Ranked variants of a minibinder against UPF0301 protein J2S42_003360

The target is UPF0301 protein J2S42_003360 from Actinomycetota: MESMTGRLLVATPSLKDPNFDRTVVLLVAHETGGALGVVLNRATEVPVAEVLGKWGSLAGDPAVLFEGGPVAPESAICLARTRPSVKRPSGFHPVSGGVGTVDLSADPESLGDNLAGLRVFAGYSGWSPGQLEEEISAGSWFVFDALPGDAFVSRPDDLWAMVLKRQGGIMAAVAHFPADPTLN

The starting minibinder is: RRRKLRKRNMLFVDRERLAELLRSGARVTLQFKDDDGELVEIDFDPGDEIDPEIEAILDSYVVLAVIRLN

Folding the sequences together gives this model.
């Protein structure tokens, strides 16, 4: 089975699980042993600086924590972006396309000059072996290529529709499916 | 017993990275989801050994390390 590491899961309109409805998930790892991802488009109001101090100056707009998923919500995964030709800084672990994870125990001053974007996600999304493949087969997720900027968007509420629209065709039509107005 | 919120770091690890973290003095909790969907956690302190059972886990599952900061 081909790995989908570095690709996006985009929740289909039929996915109603409150943890994932209308989400875009970046897959950080996808192997026969399972999968791991972060939800990209659920911003909080908590500034990164309040939680992680100096890391806040590296966080892009909005410089807040994002909710990465329901697992371990008290802990963080940090994503960052480098230019394609920049050598991997210490503490940076590539995922795809110049995007990778950053070791938050590193000194942010040692990393900052090498990073073009950074975002901190509280919690993550996990799948047991075979689980993600079953969910895709059941129609819960579309799978698309990611652009490096997807994890760092300034308007997270637009991301779901934006990813769908850029696919064209039937997928662009799905992007006009309205958000459920009764969720207020 | 209140959960510590703040400044916990999660890294994707293999055996070599786990060994490096333990040598550097980090306290680490491994997390993965098993075949039944249960979240499994295994704590490591500096000086703990990576035995063959742990190596089998790292080979079998997608594993995160949560670094416990002092």
């Amino acid at each position: 089975m081909e790995s989908m590491t570095g690709r996006l899961l985009v929740a289909t309109p039929s996915l109603k699980d409150p943890n994932f409805d209308r989400t875009v998930v970046l897959l950080v790892a996808h192997e026969t042993g399972g999968a791991l991802g972060v939800v990209l488009n659920r911003a909080t109001e908590v500034p990164v600086a309040e939680v992680l101090g100096k890391w806040g100056s590296l966080a892009g707009d909005p410089a807040v924590l994002f909710e990465g998923g329901p697992v371990a919500p008290e802990s963080a995964i940090c994503l960052a972006r480098t230019r394609p030709s920049v050598k991997r800084p210490s503490g940076f672990h590539p995922v795809s396309g110049g995007v990778g994870t950053v070791d938050l125990s590193a000194d942010p001053e040692s990393l900052g000059d090498n990073l073009a974007g950074l975002r901190v996600f509280a919690g993550y999304s996990g799948w047991s072996p075979g689980q993600l493949e079953e969910e895709i087969s059941a129609g819960s997720w579309f799978v698309f290529d990611a652009l490096p900027g997807d994890a760092f968007v300034s308007r997270p509420d637009d991301l779901w529709a934006m990813v769908l629209k850029r696919q064209g065709g039937i997928m662009a039509a799905v992007a006009h499916f309205p958000a459920d107005p009764t969720l207020n | 017993r209140r959960r510590k919120l703040r400044k916990r770091n999660m890294l994707f690890v293999d055996r070599e990275r786990l060994a490096e973290l333990l040598r550097s003095g980090a306290r680490v909790t491994l997390q993965f989801k098993d075949d039944d969907g249960e979240l499994v956690e295994i704590d490591f302190d500096p000086g703990d050994e990576i035995d063959p059972e742990i190596e089998a886990i790292l080979d079998s599952y997608v594993v995160l390390a949560v670094i416990r900061l002092n």

All structures and binding outcomes here are computed predictions, not measurements.

1. Binder Arg8 to Ser and Lys33 to Phe: predicted binding improves over the starting design. Ser8 gives up a salt bridge to target Glu74 but hydrogen bonds to target Ser75. Phe33 loses the lysine's hydrogen bond to target Gly126, stays against that residue and Ser128, and reaches target Val71. Covering valine with an aromatic ring plausibly helps, though neither edit is tested alone. Both carry forward into the current lead.

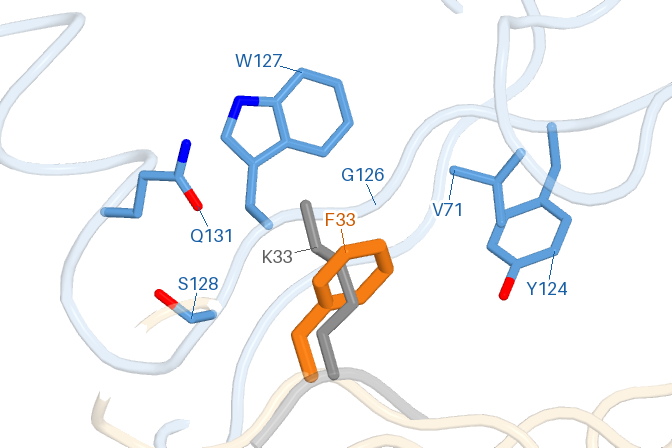
Binder Lys33 to Phe near target Val71, Gly126 and Ser128, with the old side chain gray, the new one orange and target residues blue. Dashes in these pictures mark polar contacts in a single prediction; the description keeps to bonds found in a majority of the models.

2. Binder Arg6 to Met with Leu69 to Asn has essentially no effect on predicted binding. Met6 loses a backbone hydrogen bond to target Glu74 but spreads onto target Leu52, Ser75 and Ala76. Asn69 lets go of target Leu104 and Ser105, which the leucine covered. Nonpolar contact gained at one end of the chain may offset that lost at the other. Neither edit is kept.

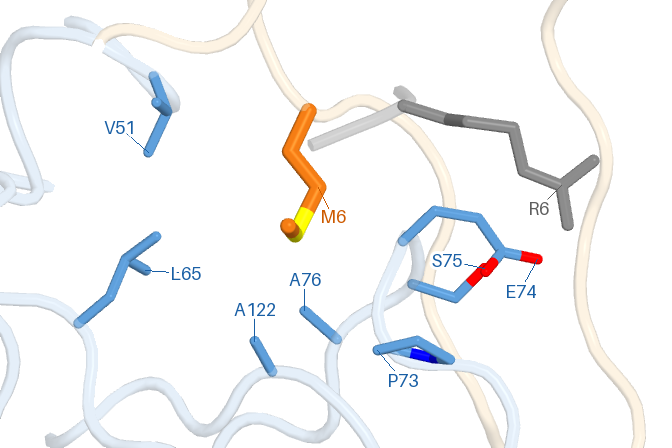
Binder Arg6 to Met beside target Glu74, Ser75 and Ala76.

3. Next come binder Asp34 to Gly and Val62 to Arg, and the result is a far looser predicted binder than the current lead. No reliable pose emerges, so only the old contacts offer clues. Asp34 merely grazes the target, whereas Val62 fits against target Glu31, Gly33, Gly34 and Leu36. A long, charged arginine may not fit there, and glycine could also loosen the binder's second strand.

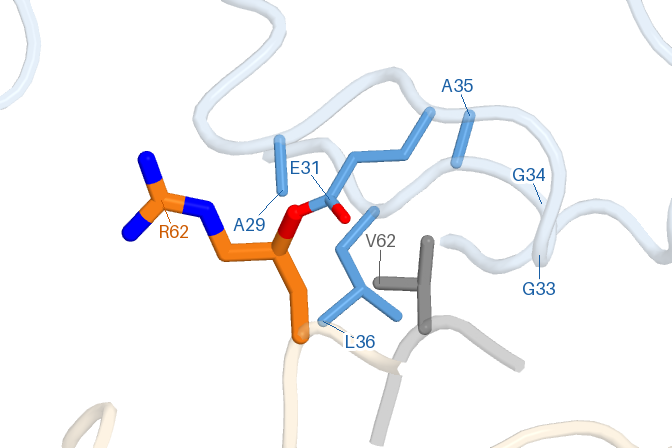
Binder Val62 to Arg near target Glu31, Gly33, Gly34 and Leu36.

4. For the binder Met10 to Thr variant, computed binding strength falls below the current lead's. Methionine lies across target Ser75, Ala76, Ile77, Gly123 and Tyr124. Threonine keeps the backbone pairing with Ala76 and adds a hydrogen bond to it, but its packing shrinks to Ile77 and Tyr124. The polar bond apparently cannot replace the reach of a long nonpolar side chain.

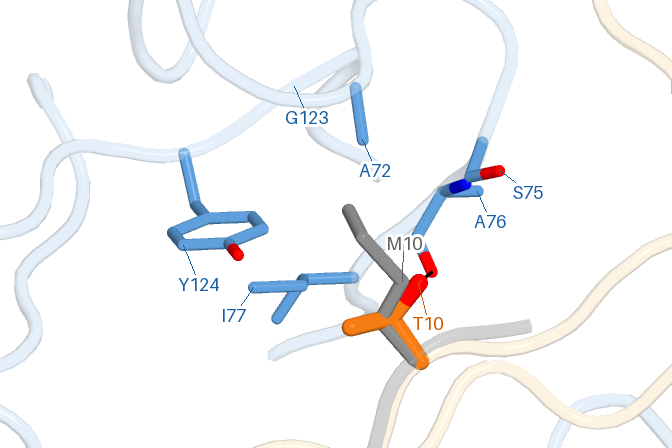
Binder Met10 to Thr among target Ala76, Ile77, Gly123 and Tyr124.

5. With Asn9 to Gly and Phe33 to Lys, the binder is expected to associate about as readily as the current lead. Gly9 loses most of the asparagine's contact with target Asp103 and Leu104. Lys33 leaves target Val71 but regains its hydrogen bond to target Gly126, and the nearby binder backbone bonds to target Ser128 again. These polar gains may balance the lost packing, and the lead stays unchanged.

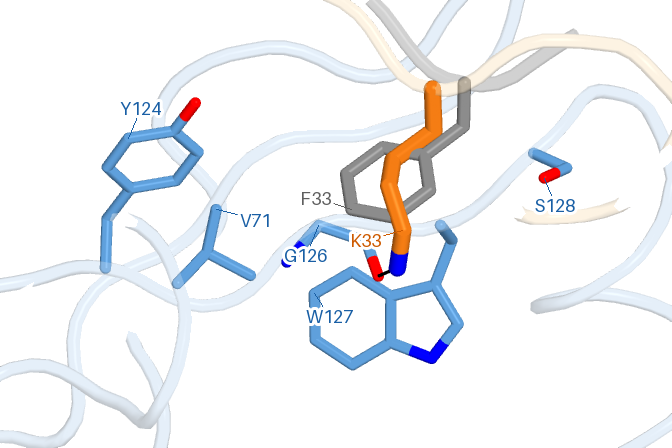
Binder Phe33 to Lys near target Val71, Gly126 and Ser128.

6. Binder Ser8 to Thr: modelled binding holds steady against the current lead. Both side chains offer a hydroxyl to target Ser75, and that hydrogen bond survives, although the backbone bond to target Ala76 drops out. The extra methyl group seems tolerated without adding anything useful, so serine stays.

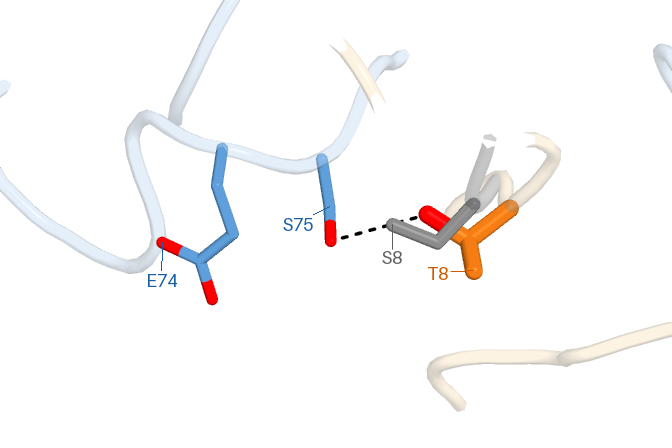
Binder Ser8 to Thr beside target Glu74 and Ser75.

7. Binder Val62 to Met is unfavorable for predicted binding relative to the current lead. This loop residue keeps its backbone hydrogen bond to target Gly33 and now also reaches target Ala29 and Ala35, so the contacts do not explain the decline. One possibility is that flexible methionine costs more to hold in place than compact valine.

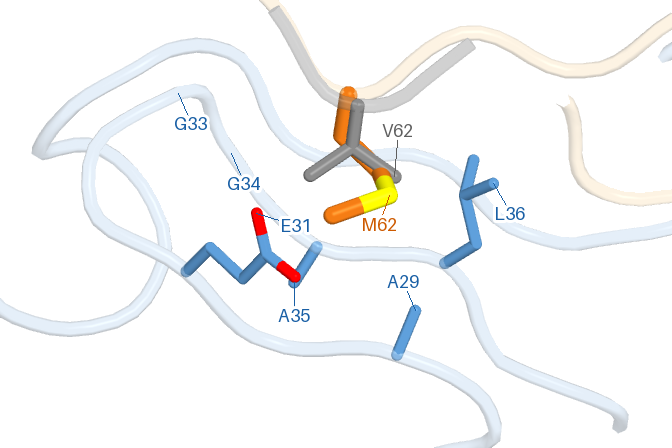
Binder Val62 to Met near target Ala29, Glu31, Ala35 and Leu36.

8. Here the edits are binder Arg6 to His and Tyr61 to Leu, giving a much looser predicted binder than the current lead. In the lead, Arg6 rests on target Glu74 and bonds to its backbone, while Tyr61 lies against target Pro129. The variant cannot be placed with confidence. Aromatic rings pair well with proline, so losing the tyrosine is a reasonable suspect, but the histidine could also be responsible.

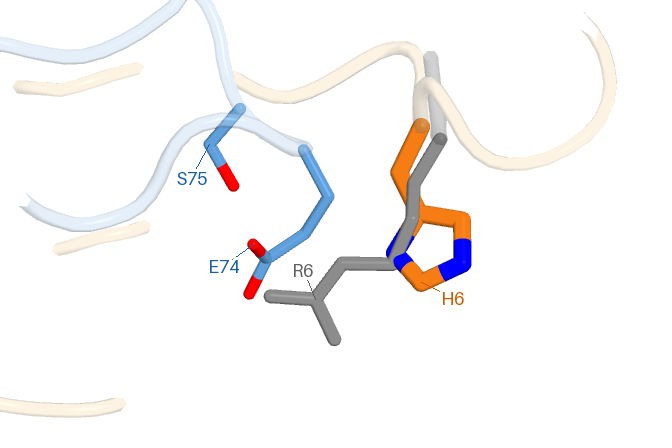
Binder Arg6 to His beside target Glu74 and Ser75.

9. For the binder Asn9 to Val variant, predicted binding strength grows beyond the current lead's. Asparagine touches target Asp103 and Leu104, whereas valine settles on Leu104 alone, and binder Phe12 picks up target Thr101. Valine favors strand geometry and gives the leucine a nonpolar partner, either of which could explain the gain. This variant becomes the current lead.

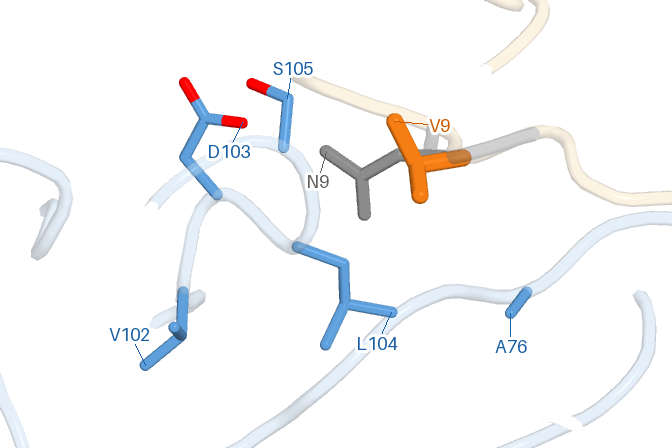
Binder Asn9 to Val near target Ala76, Asp103 and Leu104.

10. Carrying Met10 to Ser and Leu11 to Gln, the binder is predicted to associate less readily than the current lead. Ser10 hydrogen bonds to target Ser75 and still touches target Ile77, but no longer reaches Gly123 or Tyr124. Gln11 replaces packing against target Asp103 with a hydrogen bond. Such bonds must compete with water and probably repay too little of the lost nonpolar contact.

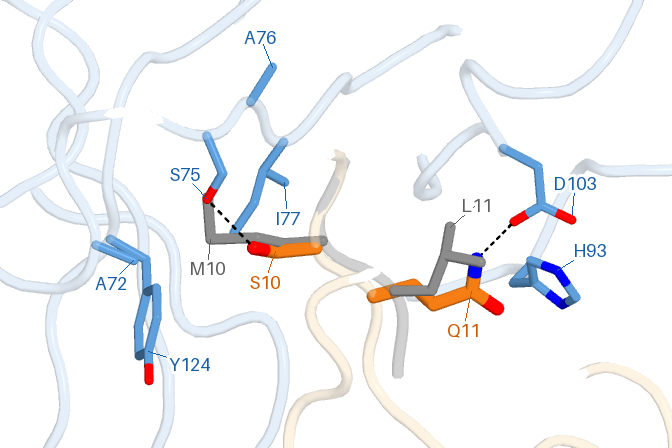
Binder Met10 to Ser and Leu11 to Gln with target Ser75, Ile77, Asp103 and Tyr124.

11. Binder Met10 to Val and Gln31 to His: computed binding deteriorates against the current lead. His31 preserves the glutamine's hydrogen bond to target Tyr124. Val10 retains target Ile77 and Tyr124 but loses packing against target Ser75, Ala76 and Gly123. The edits are not separated here, though the result fits the idea that binder position 10 needs length as well as hydrophobicity in this pose.

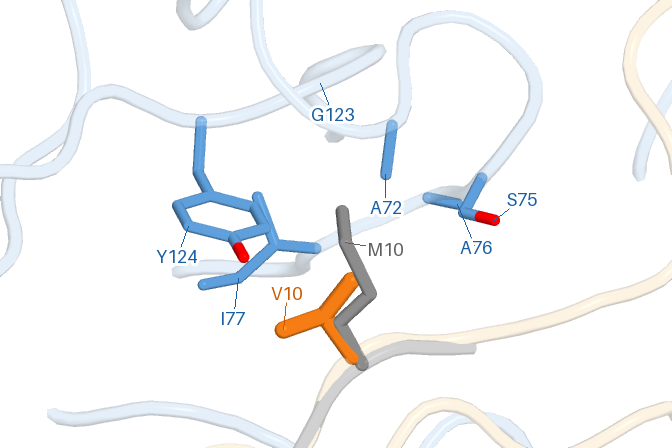
Binder Met10 to Val among target Ser75, Ile77, Gly123 and Tyr124.

12. Binder Met10 to Ile with Val62 to Ile is unfavorable for modelled binding compared with the current lead. Ile10 keeps most of the methionine's contacts but misses target Gly123, as every replacement tried there does. Ile62 spreads onto target Ala29, His30 and Ala35. Either edit could be costly, since shortening binder residue 10 and enlarging residue 62 each fare worse alone in variants 4 and 7.

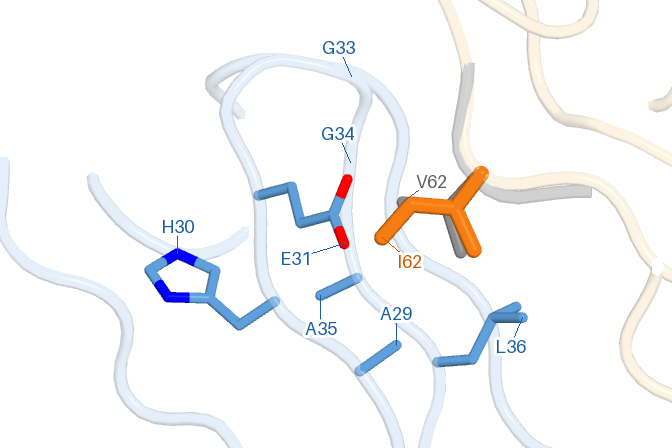
Binder Val62 to Ile near target Ala29, His30, Glu31 and Leu36.

13. This variant combines binder Leu5 to Val and Gln31 to Leu, and it is a tighter predicted binder than the current lead. The contacts do not explain why. Val5 leaves the leucine's patch around target Val51, Leu65 and Glu74, and binder Arg6 also releases Glu74. Leu31 loses the hydrogen bond to target Tyr124 and only brushes that ring and target Ala72. Perhaps leucine is easier than an amide to shield from water there. Both edits join the current lead.

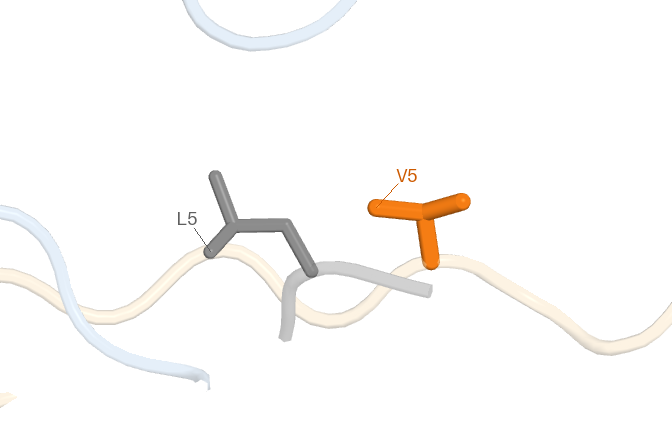
Binder Leu5 to Val, with the old binder laid onto the new pose and no target residue near enough to draw.

14. For the binder Arg17 to Gly and Phe33 to Leu variant, predicted binding strength drops far below the current lead's. Gly17 loses a salt bridge to target Asp103, and glycine may also destabilize the binder helix it sits in. Leu33 lies along target Gly126, Trp127 and Ser128 but misses Val71, which the phenylalanine covers. Binder Val62 also loses target Ala29 and Leu36. The blame cannot be divided between the edits.

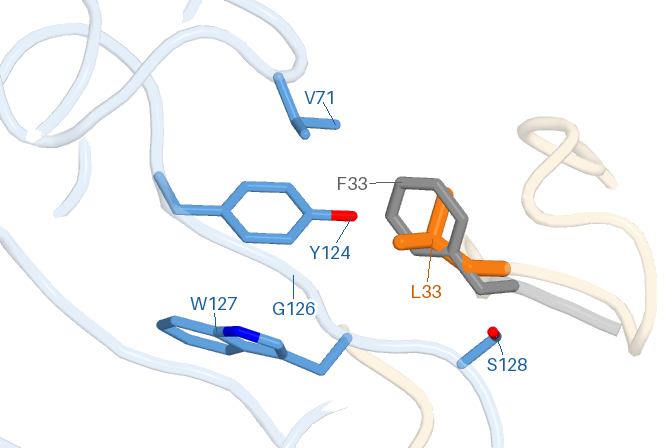
Binder Phe33 to Leu near target Val71, Gly126, Trp127 and Ser128.

15. With Asp34 to Val and Leu39 to Phe, the binder is expected to associate much less readily than the current lead, and it has no trustworthy pose. In the lead, Leu39 on the third strand touches target Val71, while Asp34 only skims target Ser128 and Pro129. A ring might crowd the Val71 site. Alternatively, the aspartate may support the binder's own fold, since variant 3 also replaces it and fares similarly.

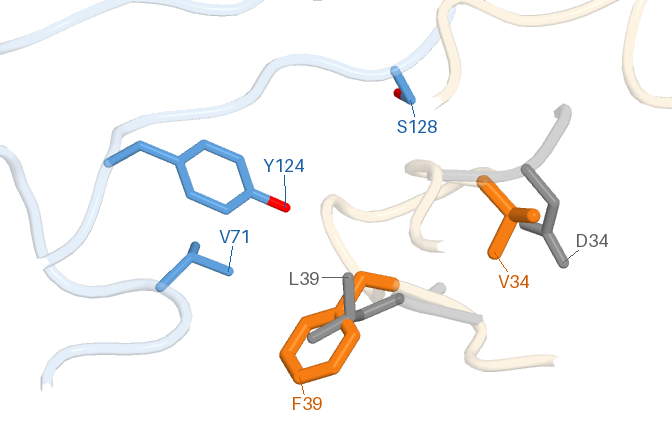
Binder Leu39 to Phe and Asp34 to Val with target Val71, Tyr124 and Ser128.

16. Binder Val5 to Leu: predicted binding stays about level with the current lead. The restored leucine again meets target Val51, Leu65, Glu74 and Ser75, and binder Arg6 recovers its backbone bond to Glu74, with no evident net benefit. Because this undoes half of variant 13 without erasing its advantage, Gln31 to Leu is the likely source of that gain. Val5 stays.

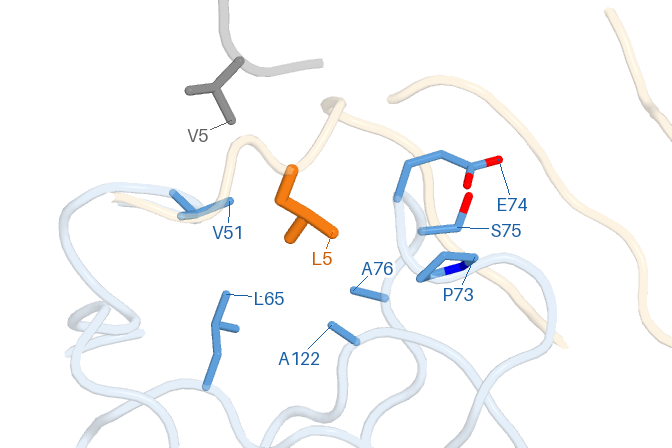
Binder Val5 to Leu near target Val51, Leu65, Glu74 and Ser75, with the old binder laid onto the new pose.

17. Binder Leu64 to Ala is favorable for predicted binding relative to the current lead. Leucine on the fourth strand covers target Leu36, Ile77 and Tyr124, while alanine touches only Tyr124, and the pose shifts. Binder Lys7 and Val9 now pair with the backbone of target Ala76, replacing Ser8 and Met10. Binder Leu11 moves onto target Val28, Leu36 and Tyr124, binder Met10 moves to target Asp103, and binder Val5 engages target Val51 and Leu52. The smaller side chain plausibly makes room for the first strand to seat differently. This becomes the current lead.

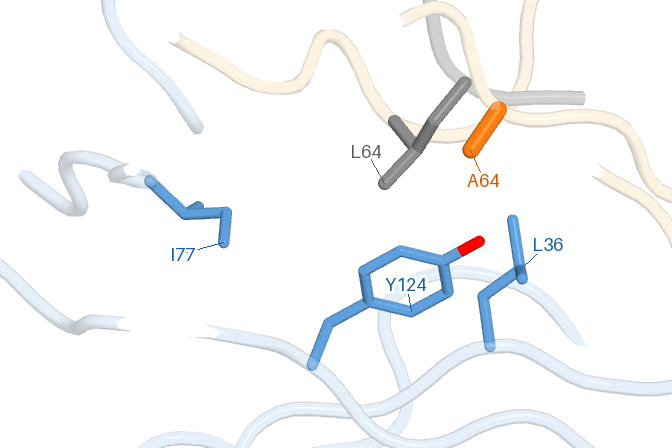
Binder Leu64 to Ala beside target Leu36, Ile77 and Tyr124.

18. The edits here are binder Arg3 to Lys and Leu11 to Ala, and the result is a far looser predicted binder than the current lead. Either residue at position 3 hardly touches target Val51. Ala11 keeps target Val28 but loses Leu36 and Tyr124, and binder Val5 loses its backbone bond to Val51. Uncovering that hydrophobic patch is the likelier cause, although the edits are not tested apart. Neither is kept.

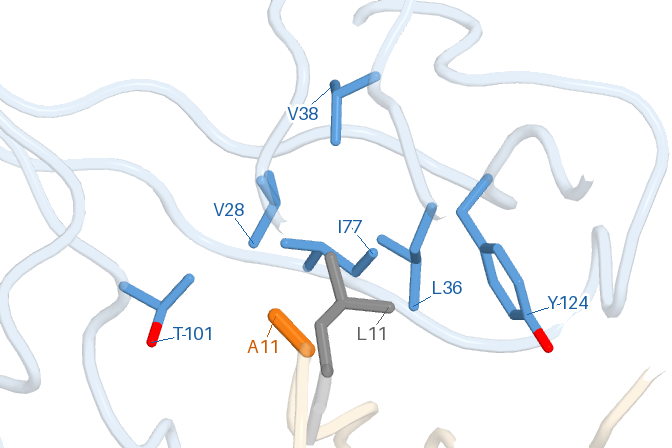
Binder Leu11 to Ala among target Val28, Leu36, Ile77 and Tyr124.

The best design overall is variant 17, predicted to bind far better than the start and with a confidently modelled interface. It carries Leu5 to Val, Arg8 to Ser, Asn9 to Val, Gln31 to Leu, Lys33 to Phe and Leu64 to Ala.

Its sequence is: RRRKVRKSVMLFVDRERLAELLRSGARVTLLFFDDDGELVEIDFDPGDEIDPEIEAILDSYVVAAVIRLN

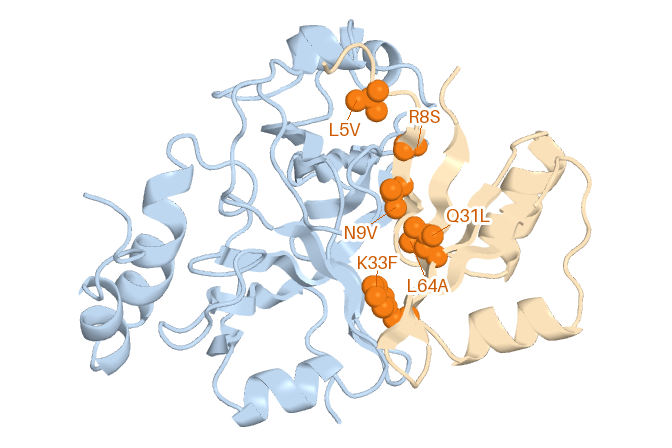
The whole final complex, with the target pale blue, the binder pale orange and side chains that differ from the start as orange spheres.

The predictions favor a binder strand that pairs with the backbone of target Ala76 and lays nonpolar side chains beside it. In the final pose, binder Val9 covers target Ile77 and Tyr124, and binder Leu11 covers target Val28, Leu36 and Tyr124. Against that same tyrosine, the binder does better with a small alanine at 64 and, apparently, a nonpolar leucine at 31.

Around this center, the favored binder has Phe33 and Leu39 on target Val71, an aromatic Tyr61 on target Pro129, and a compact Val62 bonded to the backbone of target Gly33. At the edges, binder Val5 meets target Val51 and Leu52, and binder Arg17 hydrogen bonds to target His93.

The predictions argue against enlarging binder residue 62 and, at least in the earlier pose, replacing Met10 with a shorter side chain. On the weaker evidence of paired edits, they also discourage trimming binder Leu11, putting glycine at 17, replacing Asp34, enlarging Leu39 or removing the ring at 61. Extra contacts or hydrogen bonds alone are a poor guide to predicted binding here, and what a position needs can change when the pose moves.